Edits to a nanobody designed against RNA polymerase subunit sigma-24

The target was RNA polymerase subunit sigma-24 from Marinilabiliales, possibly a single domain of it.

Target sequence: MLDTFQNIYKENYQTVYRVAQKLIRDEDTVADIIQEVFIYLHEKMEEGKVIQYPKSWLYRATYNKSIDYLKNKNRFQTIDTFEDCLEDENVLDESDLHKEIQCALSKLKAEEKFLVILYSEGLSYKELAEVTGIKFSSIGKTLSRALQKVQLELKNKHYELY

Starting nanobody, numbered sequentially along the chain: QVQLQESGGGLVQPGGSLRLSCAASGRISSSNFWSWFRQAPGKEREFVAVAFRRRGRAFYADSVQGRFTVSRDDAKNTVYLQMNSLKPEDTAVYYCAIVVFYRGRPPPEYWGQGTQVTVSS

A model of the two together, with the target as the first chain:
Amino acid sequence: MLDTFQNIYKENYQTVYRVAQKLIRDEDTVADIIQEVFIYLHEKMEEGKVIQYPKSWLYRATYNKSIDYLKNKNRFQTIDTFEDCLEDENVLDESDLHKEIQCALSKLKAEEKFLVILYSEGLSYKELAEVTGIKFSSIGKTLSRALQKVQLELKNKHYELY
Amino acid sequence: QVQLQESGGGLVQPGGSLRLSCAASGRISSSNFWSWFRQAPGKEREFVAVAFRRRGRAFYADSVQGRFTVSRDDAKNTVYLQMNSLKPEDTAVYYCAIVVFYRGRPPPEYWGQGTQVTVSS
């Protein structure tokens, strides 16, 4: 069933925001990414492209624009290390454990971090494969390795994932 | 907290025009999404328009495309909906809505109280 731009926008803008904010610290940049994603969607629909799976398409577009931002910002440093582990006293309701999880996530490559974030949002392995381009047969192994890296970081700091 | 106040509704004849305004108070990022929705009696609320600051883009429901124009004045924290060539089918309560971004929280949506637009001969 083909949706209109307005239905896709209405149904998905909050989800796109939630995913982008987990990758990007700067709120103005997050807002810009979301707007660019929906501008891009509208342009594709105006060209006559059929968006058969709008949610997956939006996750992929959000992934690509967020990764491009991160790579451009950090091209002389590792993408995930410098910014995500900085002390940030402006985050409301963040616990010490939440900060440690975010720091552990920052040790992942951006692509691995995004995979873990999308998994935590409830995406199926099929949806993860569609969004990331990782083969469906490899999603479980790739995700398991990424989660193990996070768990090892938390054990080194005497925390356990629950 | 953000408060939204719509104005400009009223009774108008078919083919007429109205300009709705929605003013916001409180702290607002210029990157917020400003949108208009409407709800006719007995129907679900439907999207009318959204105004992005990014690239000055605006998007419209098919039913109003070419007749309605949304614009924003970020200096005044105000969004407008210019409604031309009004039809009886445009009769509805029109709501202004804004998404405000706060790090670490899901974005809250703020809604105005609504303003009645009635298109009738």
């Amino acid at each position: 069933m083909l949706d209109t731009f307005q239905n896709i926008y209405k149904e998905n803008y909050q989800t796109v925001y939630r995913v982008a904010q987990k990758l990007i610290r700067d709120e103005d940049t997050v807002a810009d990414i979301i707007q660019e994603v929906f501008i891009y969607l509208h342009e594709k629909m105006e060209e006559g492209k059929v968006i058969q799976y709008p949610k997956s398409w939006l996750y992929r577009a959000t992934y690509n624009k967020s990764i491009d931002y991160l790579k451009n910002k950090n091209r002389f440093q590792t993408i995930d290390t410098f910014e995500d582990c900085l002390e940030d006293e402006n985050v409301l309701d963040e616990s010490d454990l939440h900060k440690e999880i975010q720091c552990a996530l920052s040790k992942l490559k951006a692509e691995e971090k995004f995979l873990v974030i999308l998994y935590s949002e409830g995406l199926s392995y099929k949806e993860l494969a569609e969004v990331t381009g990782i083969k469906f047969s490899s999603i479980g192994k790739t995700l398991s390795r990424a989660l193990q890296k996070v768990q090892l970081e938390l054990k080194n700091k005497h925390y356990e994932l629950y | 907290q953000v408060q939204l106040q719509e104005s400009g509704g009223g009774l108008v004849q078919p083919g007429g025009s109205l300009r709705l305004s929605c003013a916001a108070s409180g702290r607002i990022s210029s990157s917020n999404f400003w949108s208009w929705f409407r709800q006719a009696p007995g129907k679900e609320r439907e999207f009318v328009a959204v105004a992005f600051r990014r690239r000055g883009r605006a998007f419209y429901a098919d039913s109003v495309q070419g007749r309605f124009t949304v614009s924003r004045d970020d200096a005044k924290n105000t969004v407008y909906l210019q409604m031309n060539s009004l039809k009886p089918e445009d009769t509805a309560v029109y709501y202004c809505a804004i998404v405000v971004f706060y790090r670490g929280r899901p974005p809250p949506e703020y809604w105005g109280q609504g303003t009645q637009v009635t298109v009738s001969s």

All structures and changes in binding reported here were predicted, not measured.

The first mutant, S31K+R57Q, altered Ser31 in CDR1, which had a backbone hydrogen bond with target Gln35, and Arg57 in CDR2, which lay against target Ile39 and paired with Glu43. It was predicted to grip the target less firmly than the starting design. No reliable pose emerged. Losing the salt bridge may have mattered, although the edits were not separated.

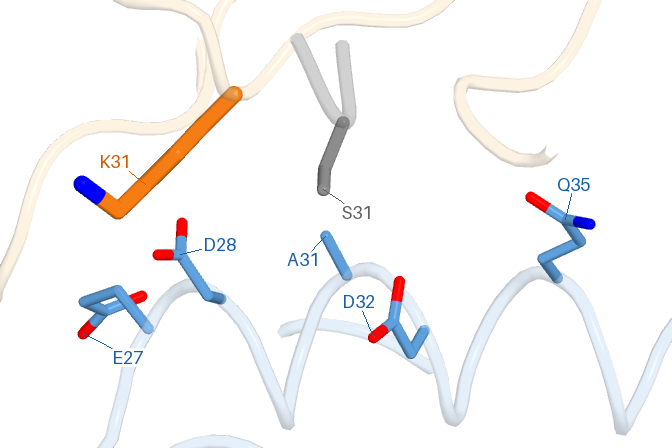
S31K near target Asp28, Asp32 and Gln35, with the old side chain gray, the new one orange and target residues blue. Here and below, any dashes link polar atoms that lie close in one sampled model; a bond that most other predictions lack is treated as absent in the text.

S29Q+F52N replaced Ser29, hydrogen-bonded to target Asp28, and Phe52 in CDR2, which nestled among target Tyr9, Gln35, Phe38 and Ile39. The pair sharply reduced predicted binding and left the pose uncertain. A small polar amide probably suited that largely hydrophobic patch poorly.

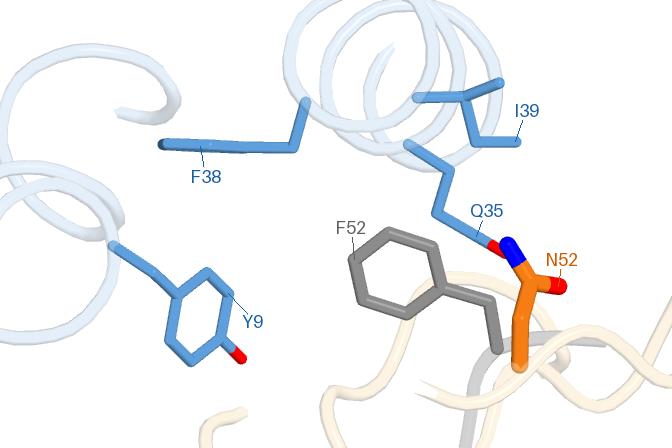
F52N, overlaid on the earlier pose, with target Tyr9, Gln35, Phe38 and Ile39.

F52L+Y102Q changed the same phenylalanine along with Tyr102 in CDR3, which had a backbone hydrogen bond with target Tyr17. This amounted to a major downgrade in modelled binding, with no dependable pose. Hydrophobicity alone may have been insufficient at position 52, though the second edit clouded that inference.

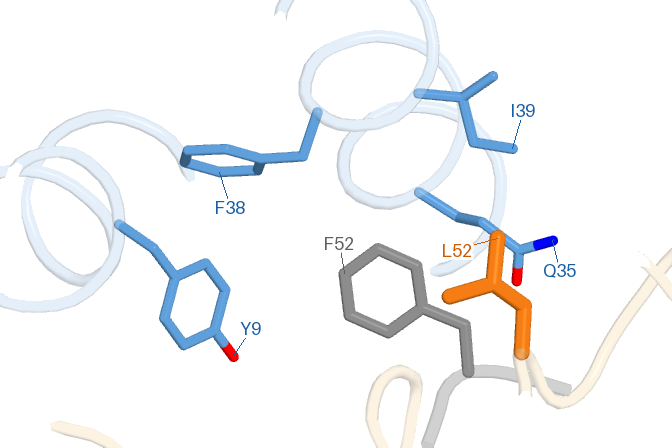
F52L with target Tyr9, Gln35, Phe38 and Ile39.

V99T added a hydroxyl in CDR3, where Val99 rested on target Tyr13. The variant was computed to be a much weaker binder than the best design so far, still the starting one. It could not be placed with confidence, and that single contact did not explain so large an effect.

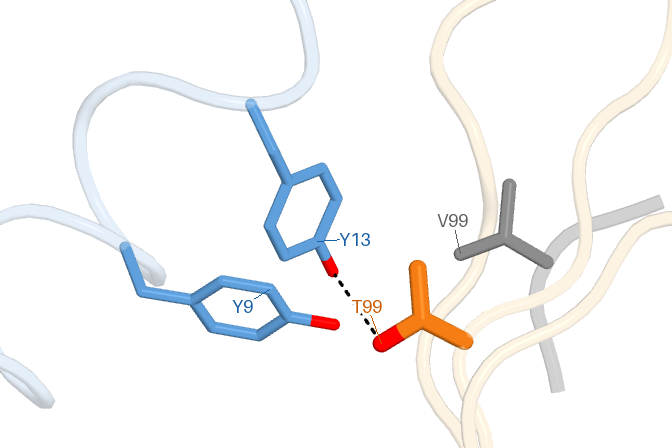
V99T beside target Tyr9 and Tyr13.

F33V+P107A shrank Phe33 in CDR1, which touched target Tyr9, Ile34 and Gln35, and replaced Pro107 in CDR3, which lay on target Tyr17. Set against the best design so far, it came out ahead in predicted binding, and both edits were kept. Val33 touched only target Gln35, while Ala107 stayed on target Tyr17 and added a backbone hydrogen bond with Gln14. Binder Tyr60 gained another with target Gln6. The smaller side chain or freer backbone may have let the loops settle better, but neither edit could be credited alone.

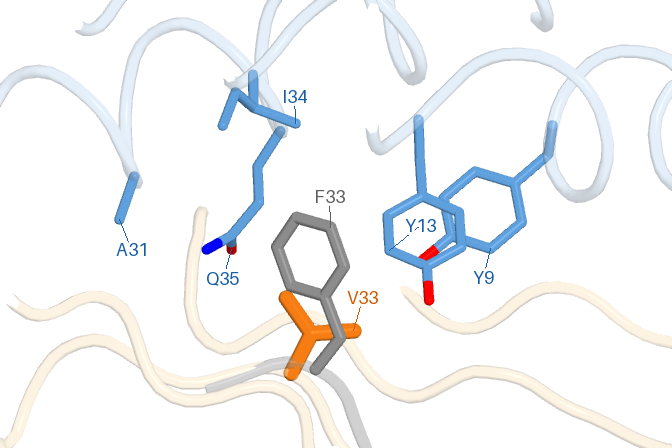
F33V with target Tyr9, Ile34 and Gln35.

S30Y+F52Q enlarged Ser30, which only grazed target Asp28, and put glutamine where Phe52 met the patch around target Phe38. The resulting binder was expected to hold the target far less firmly than the best design so far. Its pose was unresolved, plausibly because an amide again replaced the ring.

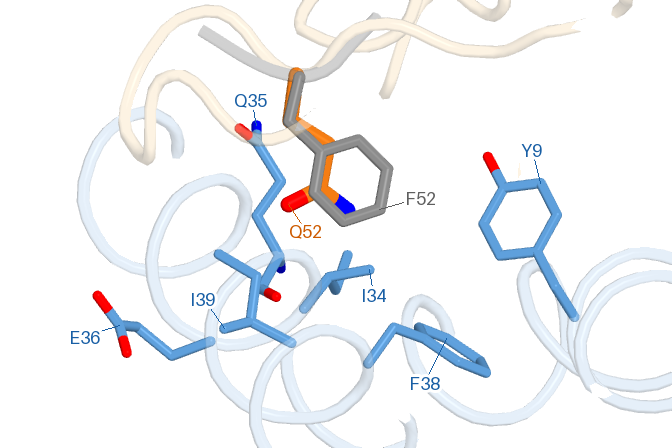
F52Q, overlaid on the earlier pose, with target Tyr9, Gln35, Phe38 and Ile39.

F52Y added just a hydroxyl to the ring lying among target Tyr9, Gln35, Phe38 and Ile39. Its effect was to cut predicted binding steeply, and no convincing pose remained. This isolated edit suggested that the site lacked either room or a hydrogen-bond partner for the hydroxyl.

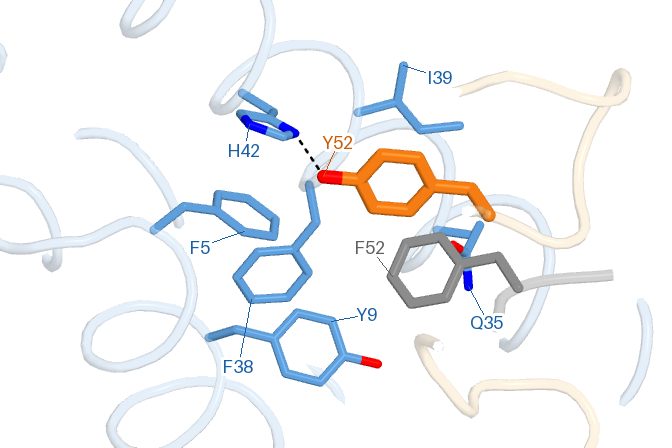
F52Y with target Phe5, Tyr9, Phe38, Ile39 and His42.

V99T was then applied to the design carrying F33V+P107A, in which Val99 still rested on target Tyr13. Here it was an upgrade to modelled binding and was retained. Thr99 kept the same contact, which did not explain the reversal. Because binder Phe33 had occupied a neighboring part of the target, its removal may have changed what position 99 could accommodate.

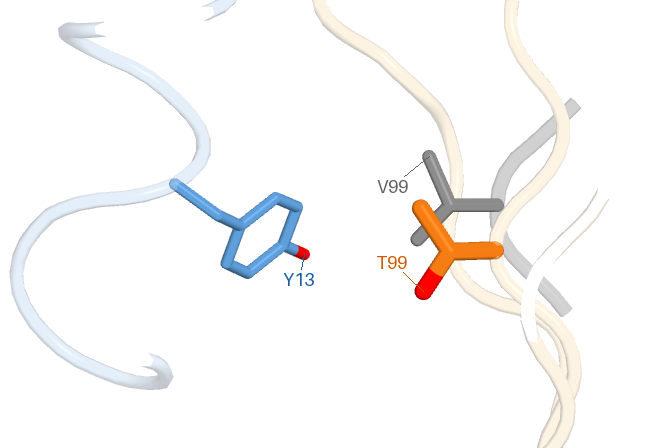
V99T beside target Tyr13.

V50E+R103D introduced two acids. Val50 in CDR2 had brushed target Tyr9, while Arg103 in CDR3 lay against target Arg25, despite their like charges, and Glu27, with which it shared a backbone hydrogen bond. The variant was predicted to be a far weaker binder than the best design so far and had no trustworthy pose. Burial of Glu50, or repulsion between Asp103 and target Glu27, could have outweighed any relief near target Arg25.

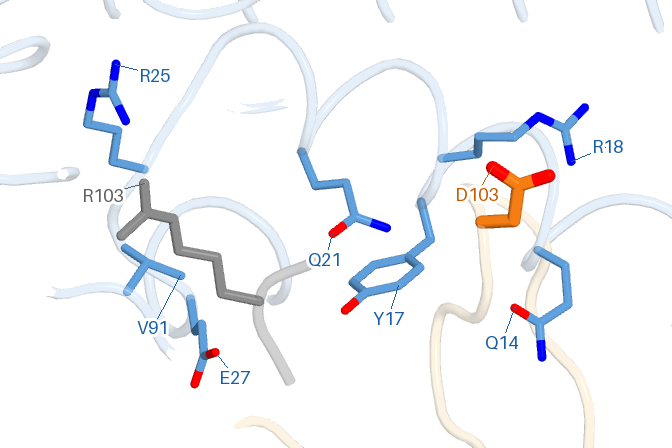
R103D, overlaid on the earlier pose, with target Gln21, Arg25 and Glu27.

E109F put a ring in CDR3 where Glu109 made only glancing contact with target Tyr13. In predicted binding it fell far short of the best design so far, and its placement was uncertain. So light a contact did not explain this, although the acid may have complemented nearby target Lys10.

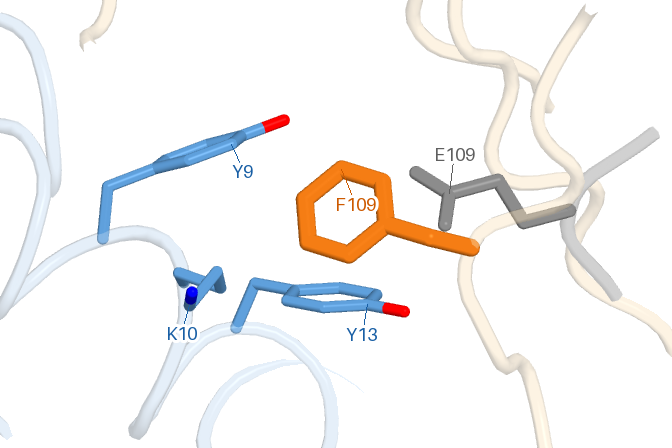
E109F with target Tyr9, Lys10 and Tyr13.

F52M+F101R removed two rings, Phe52 from the patch around target Phe38 and Phe101 in CDR3 from among target Tyr17, Ala31 and Ile34. It yielded a binder with a much looser computed grip than the best design so far, and no credible pose. Flexible methionine may have filled the first site poorly, and a charge probably ill suited the second.

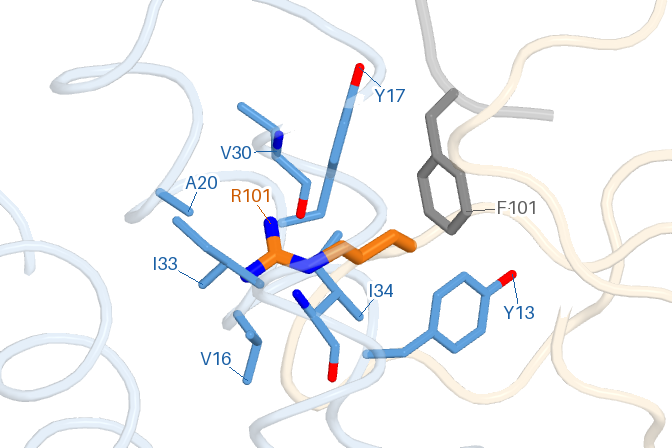
F101R, overlaid on the earlier pose, with target Tyr13, Tyr17 and Ile34.

F52D+G104S changed Phe52, still seated by target Phe38 and Ile39, and Gly104 in CDR3, whose backbone hydrogen-bonded to target Gln21. Together they greatly reduced predicted binding, leaving no reliable pose. Burying an acid was probably costly, and serine may also have constrained the loop.

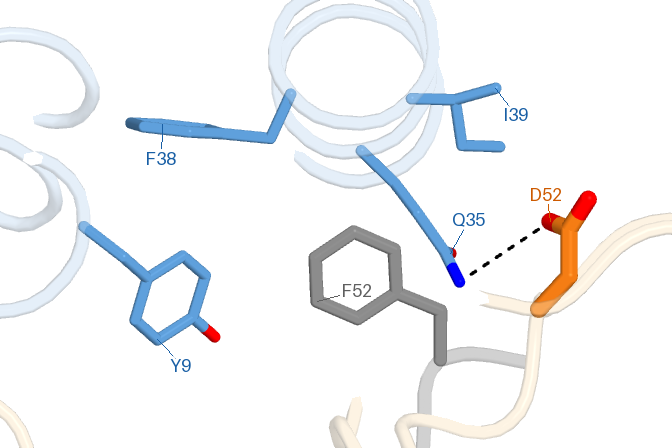
F52D with target Tyr9, Gln35, Phe38 and Ile39.

R54N shortened Arg54 in CDR2, which lay across target Asp32, Gln35, Glu36 and Ile39, with a backbone hydrogen bond to Gln35 and a salt bridge to Glu36. This was a severe downgrade to modelled binding, and the pose was undetermined. Asparagine perhaps lacked the nonpolar surface of the arginine stem.

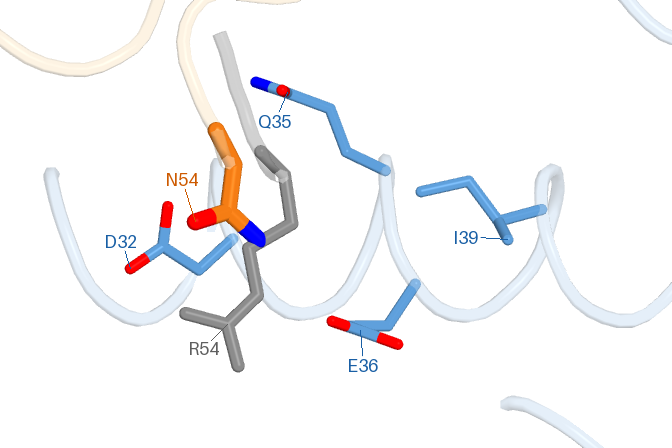
R54N, overlaid on the earlier pose, with target Asp32, Gln35, Glu36 and Ile39.

N32P stiffened CDR1 at Asn32, which scarcely reached target Gln35. The variant was essentially no different from the best design so far in predicted binding and was not adopted. Pro32 remained equally peripheral, probably explaining the tolerance, although binder Ser31 gained a backbone hydrogen bond with target Gln35.

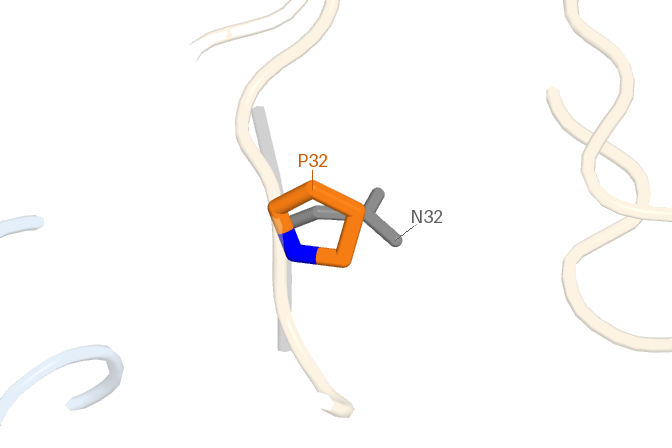
N32P, with no target residue close enough to be drawn.

S31T+R54S altered Ser31, which now touched target Asp28 and hydrogen-bonded to Asp32, and Arg54, which spanned target Asp32, Gln35, Glu36 and Ile39. It was computed to underperform the best design so far by a wide margin. Thr31 instead touched target Glu27, and Ser54 had no stable contact. Binder Ser30 and Arg55 lost their holds on target Asp28 and Ile39, respectively, while binder Arg103 left target Glu27 for the backbone of Gln21, Ile24 and Arg25. The binder appeared to have shifted, possibly because another small polar residue could not anchor CDR2.

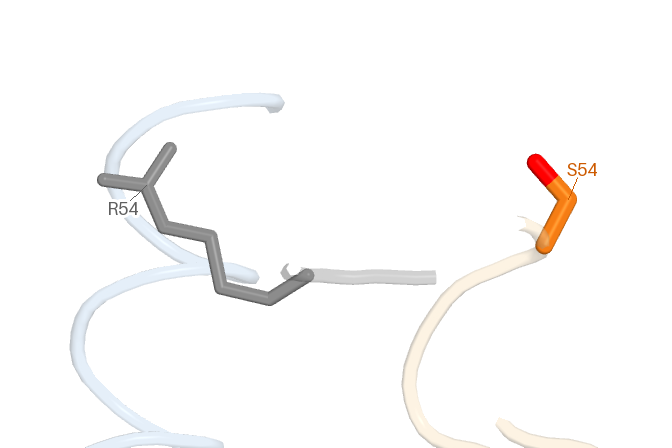
R54S, with the old binder overlaid on the new pose and no target residue close enough to be drawn.

S30R+R54V replaced Ser30, now hydrogen-bonded to target Asp28, and the same Arg54 that paired with target Glu36. It yielded a binder predicted to grip more firmly than the best design so far, and both edits were carried forward. Arg30 formed a salt bridge with target Asp28, and both it and Ser31 made backbone hydrogen bonds there. Val54 kept the arginine's packing and backbone bond without its salt bridge. Binder Arg55 lost contact with target Ile39, and binder Arg103 and Gly104 each lost a backbone bond. Nonpolar packing thus seemed more important than charge at position 54, although Arg30 may have supplied the gain.

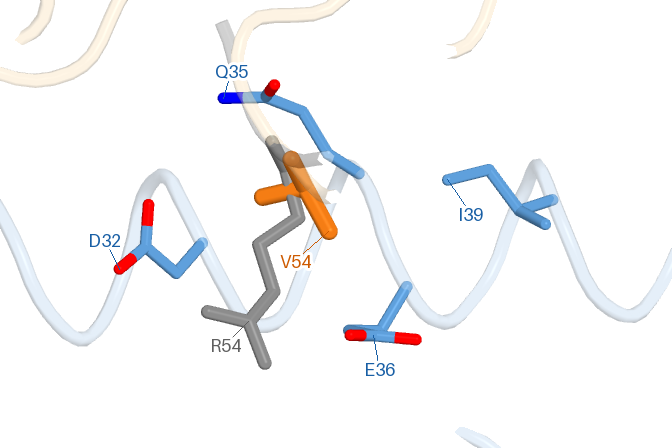
R54V with target Asp32, Gln35, Glu36 and Ile39.

F101L trimmed the ring lying among target Tyr17, Ala31 and Ile34. It lowered predicted binding substantially. Leu101 still touched target Tyr17 and Ala31 but no longer Ile34. Binder Arg30 and Ser31 lost their backbone bonds with target Asp28, and Ser31 exchanged its hydrogen bond with target Gln35 for a backbone one. The full ring probably filled this site and helped keep CDR1 in register.

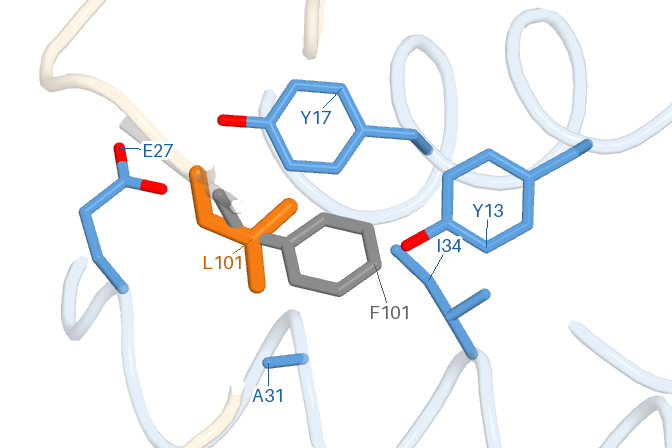
F101L with target Tyr17, Ala31 and Ile34.

Y102R changed Tyr102, which had backbone hydrogen bonds with target Tyr17 and Gln21. It proved roughly neutral for modelled binding and was not kept. Arg102 retained only the bond to target Tyr17, while binder Arg103 regained one to target Glu27. Contacts made through the backbone probably left the side chain fairly free to vary.

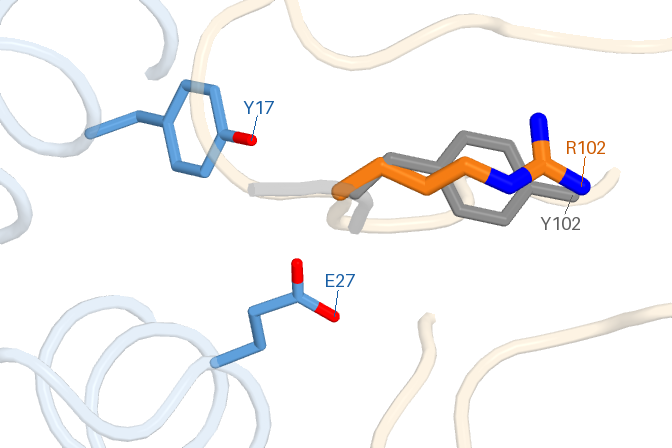
Y102R with target Tyr17 and Glu27.

The best design overall carried S30R+F33V+R54V+V99T+P107A. It was predicted to bind far better than the starting nanobody, with moderate confidence in the modelled interface.

Final sequence: QVQLQESGGGLVQPGGSLRLSCAASGRISRSNVWSWFRQAPGKEREFVAVAFRVRGRAFYADSVQGRFTVSRDDAKNTVYLQMNSLKPEDTAVYYCAITVFYRGRPAPEYWGQGTQVTVSS

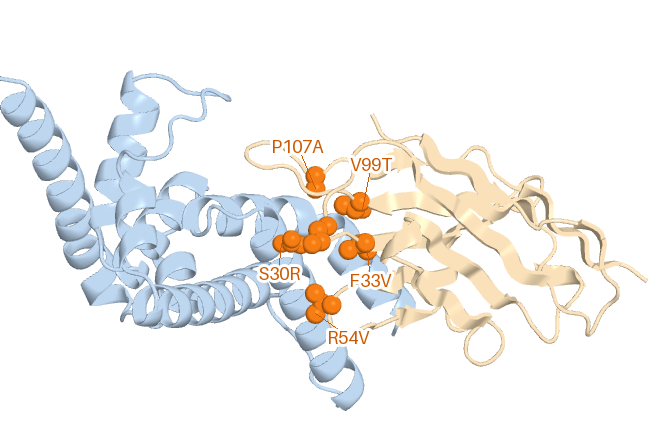
The final complex, with the target pale blue, the binder pale orange and side chains that differ from the start shown as orange spheres.

The predictions favored two phenylalanines on the target's helices, binder Phe52 against target Tyr9, Gln35, Phe38 and Ile39, and binder Phe101 against target Tyr17, Ala31 and Ile34. Every mutant lacking either fared much worse, even with the conservative single edits F52Y and F101L. Binder Phe47 and Phe59 extended this surface but were never varied.

Around that core, the models favored arginines facing the target's acids, with binder Arg30 at Asp28, Arg55 at Glu36 and Glu43, and Arg57 at Glu43, while binder Glu109 paired with target Lys10. Position 54 appeared to need nonpolar surface, from valine or an arginine stem. Val33 and Ala107 were favored as a pair, and Thr99 only once they were present. Positions 32 and 102 each tolerated a substitution. The predictions argued against small polar residues at 54, a ring at 109, acids introduced together at 50 and 103, and above all replacing either central phenylalanine.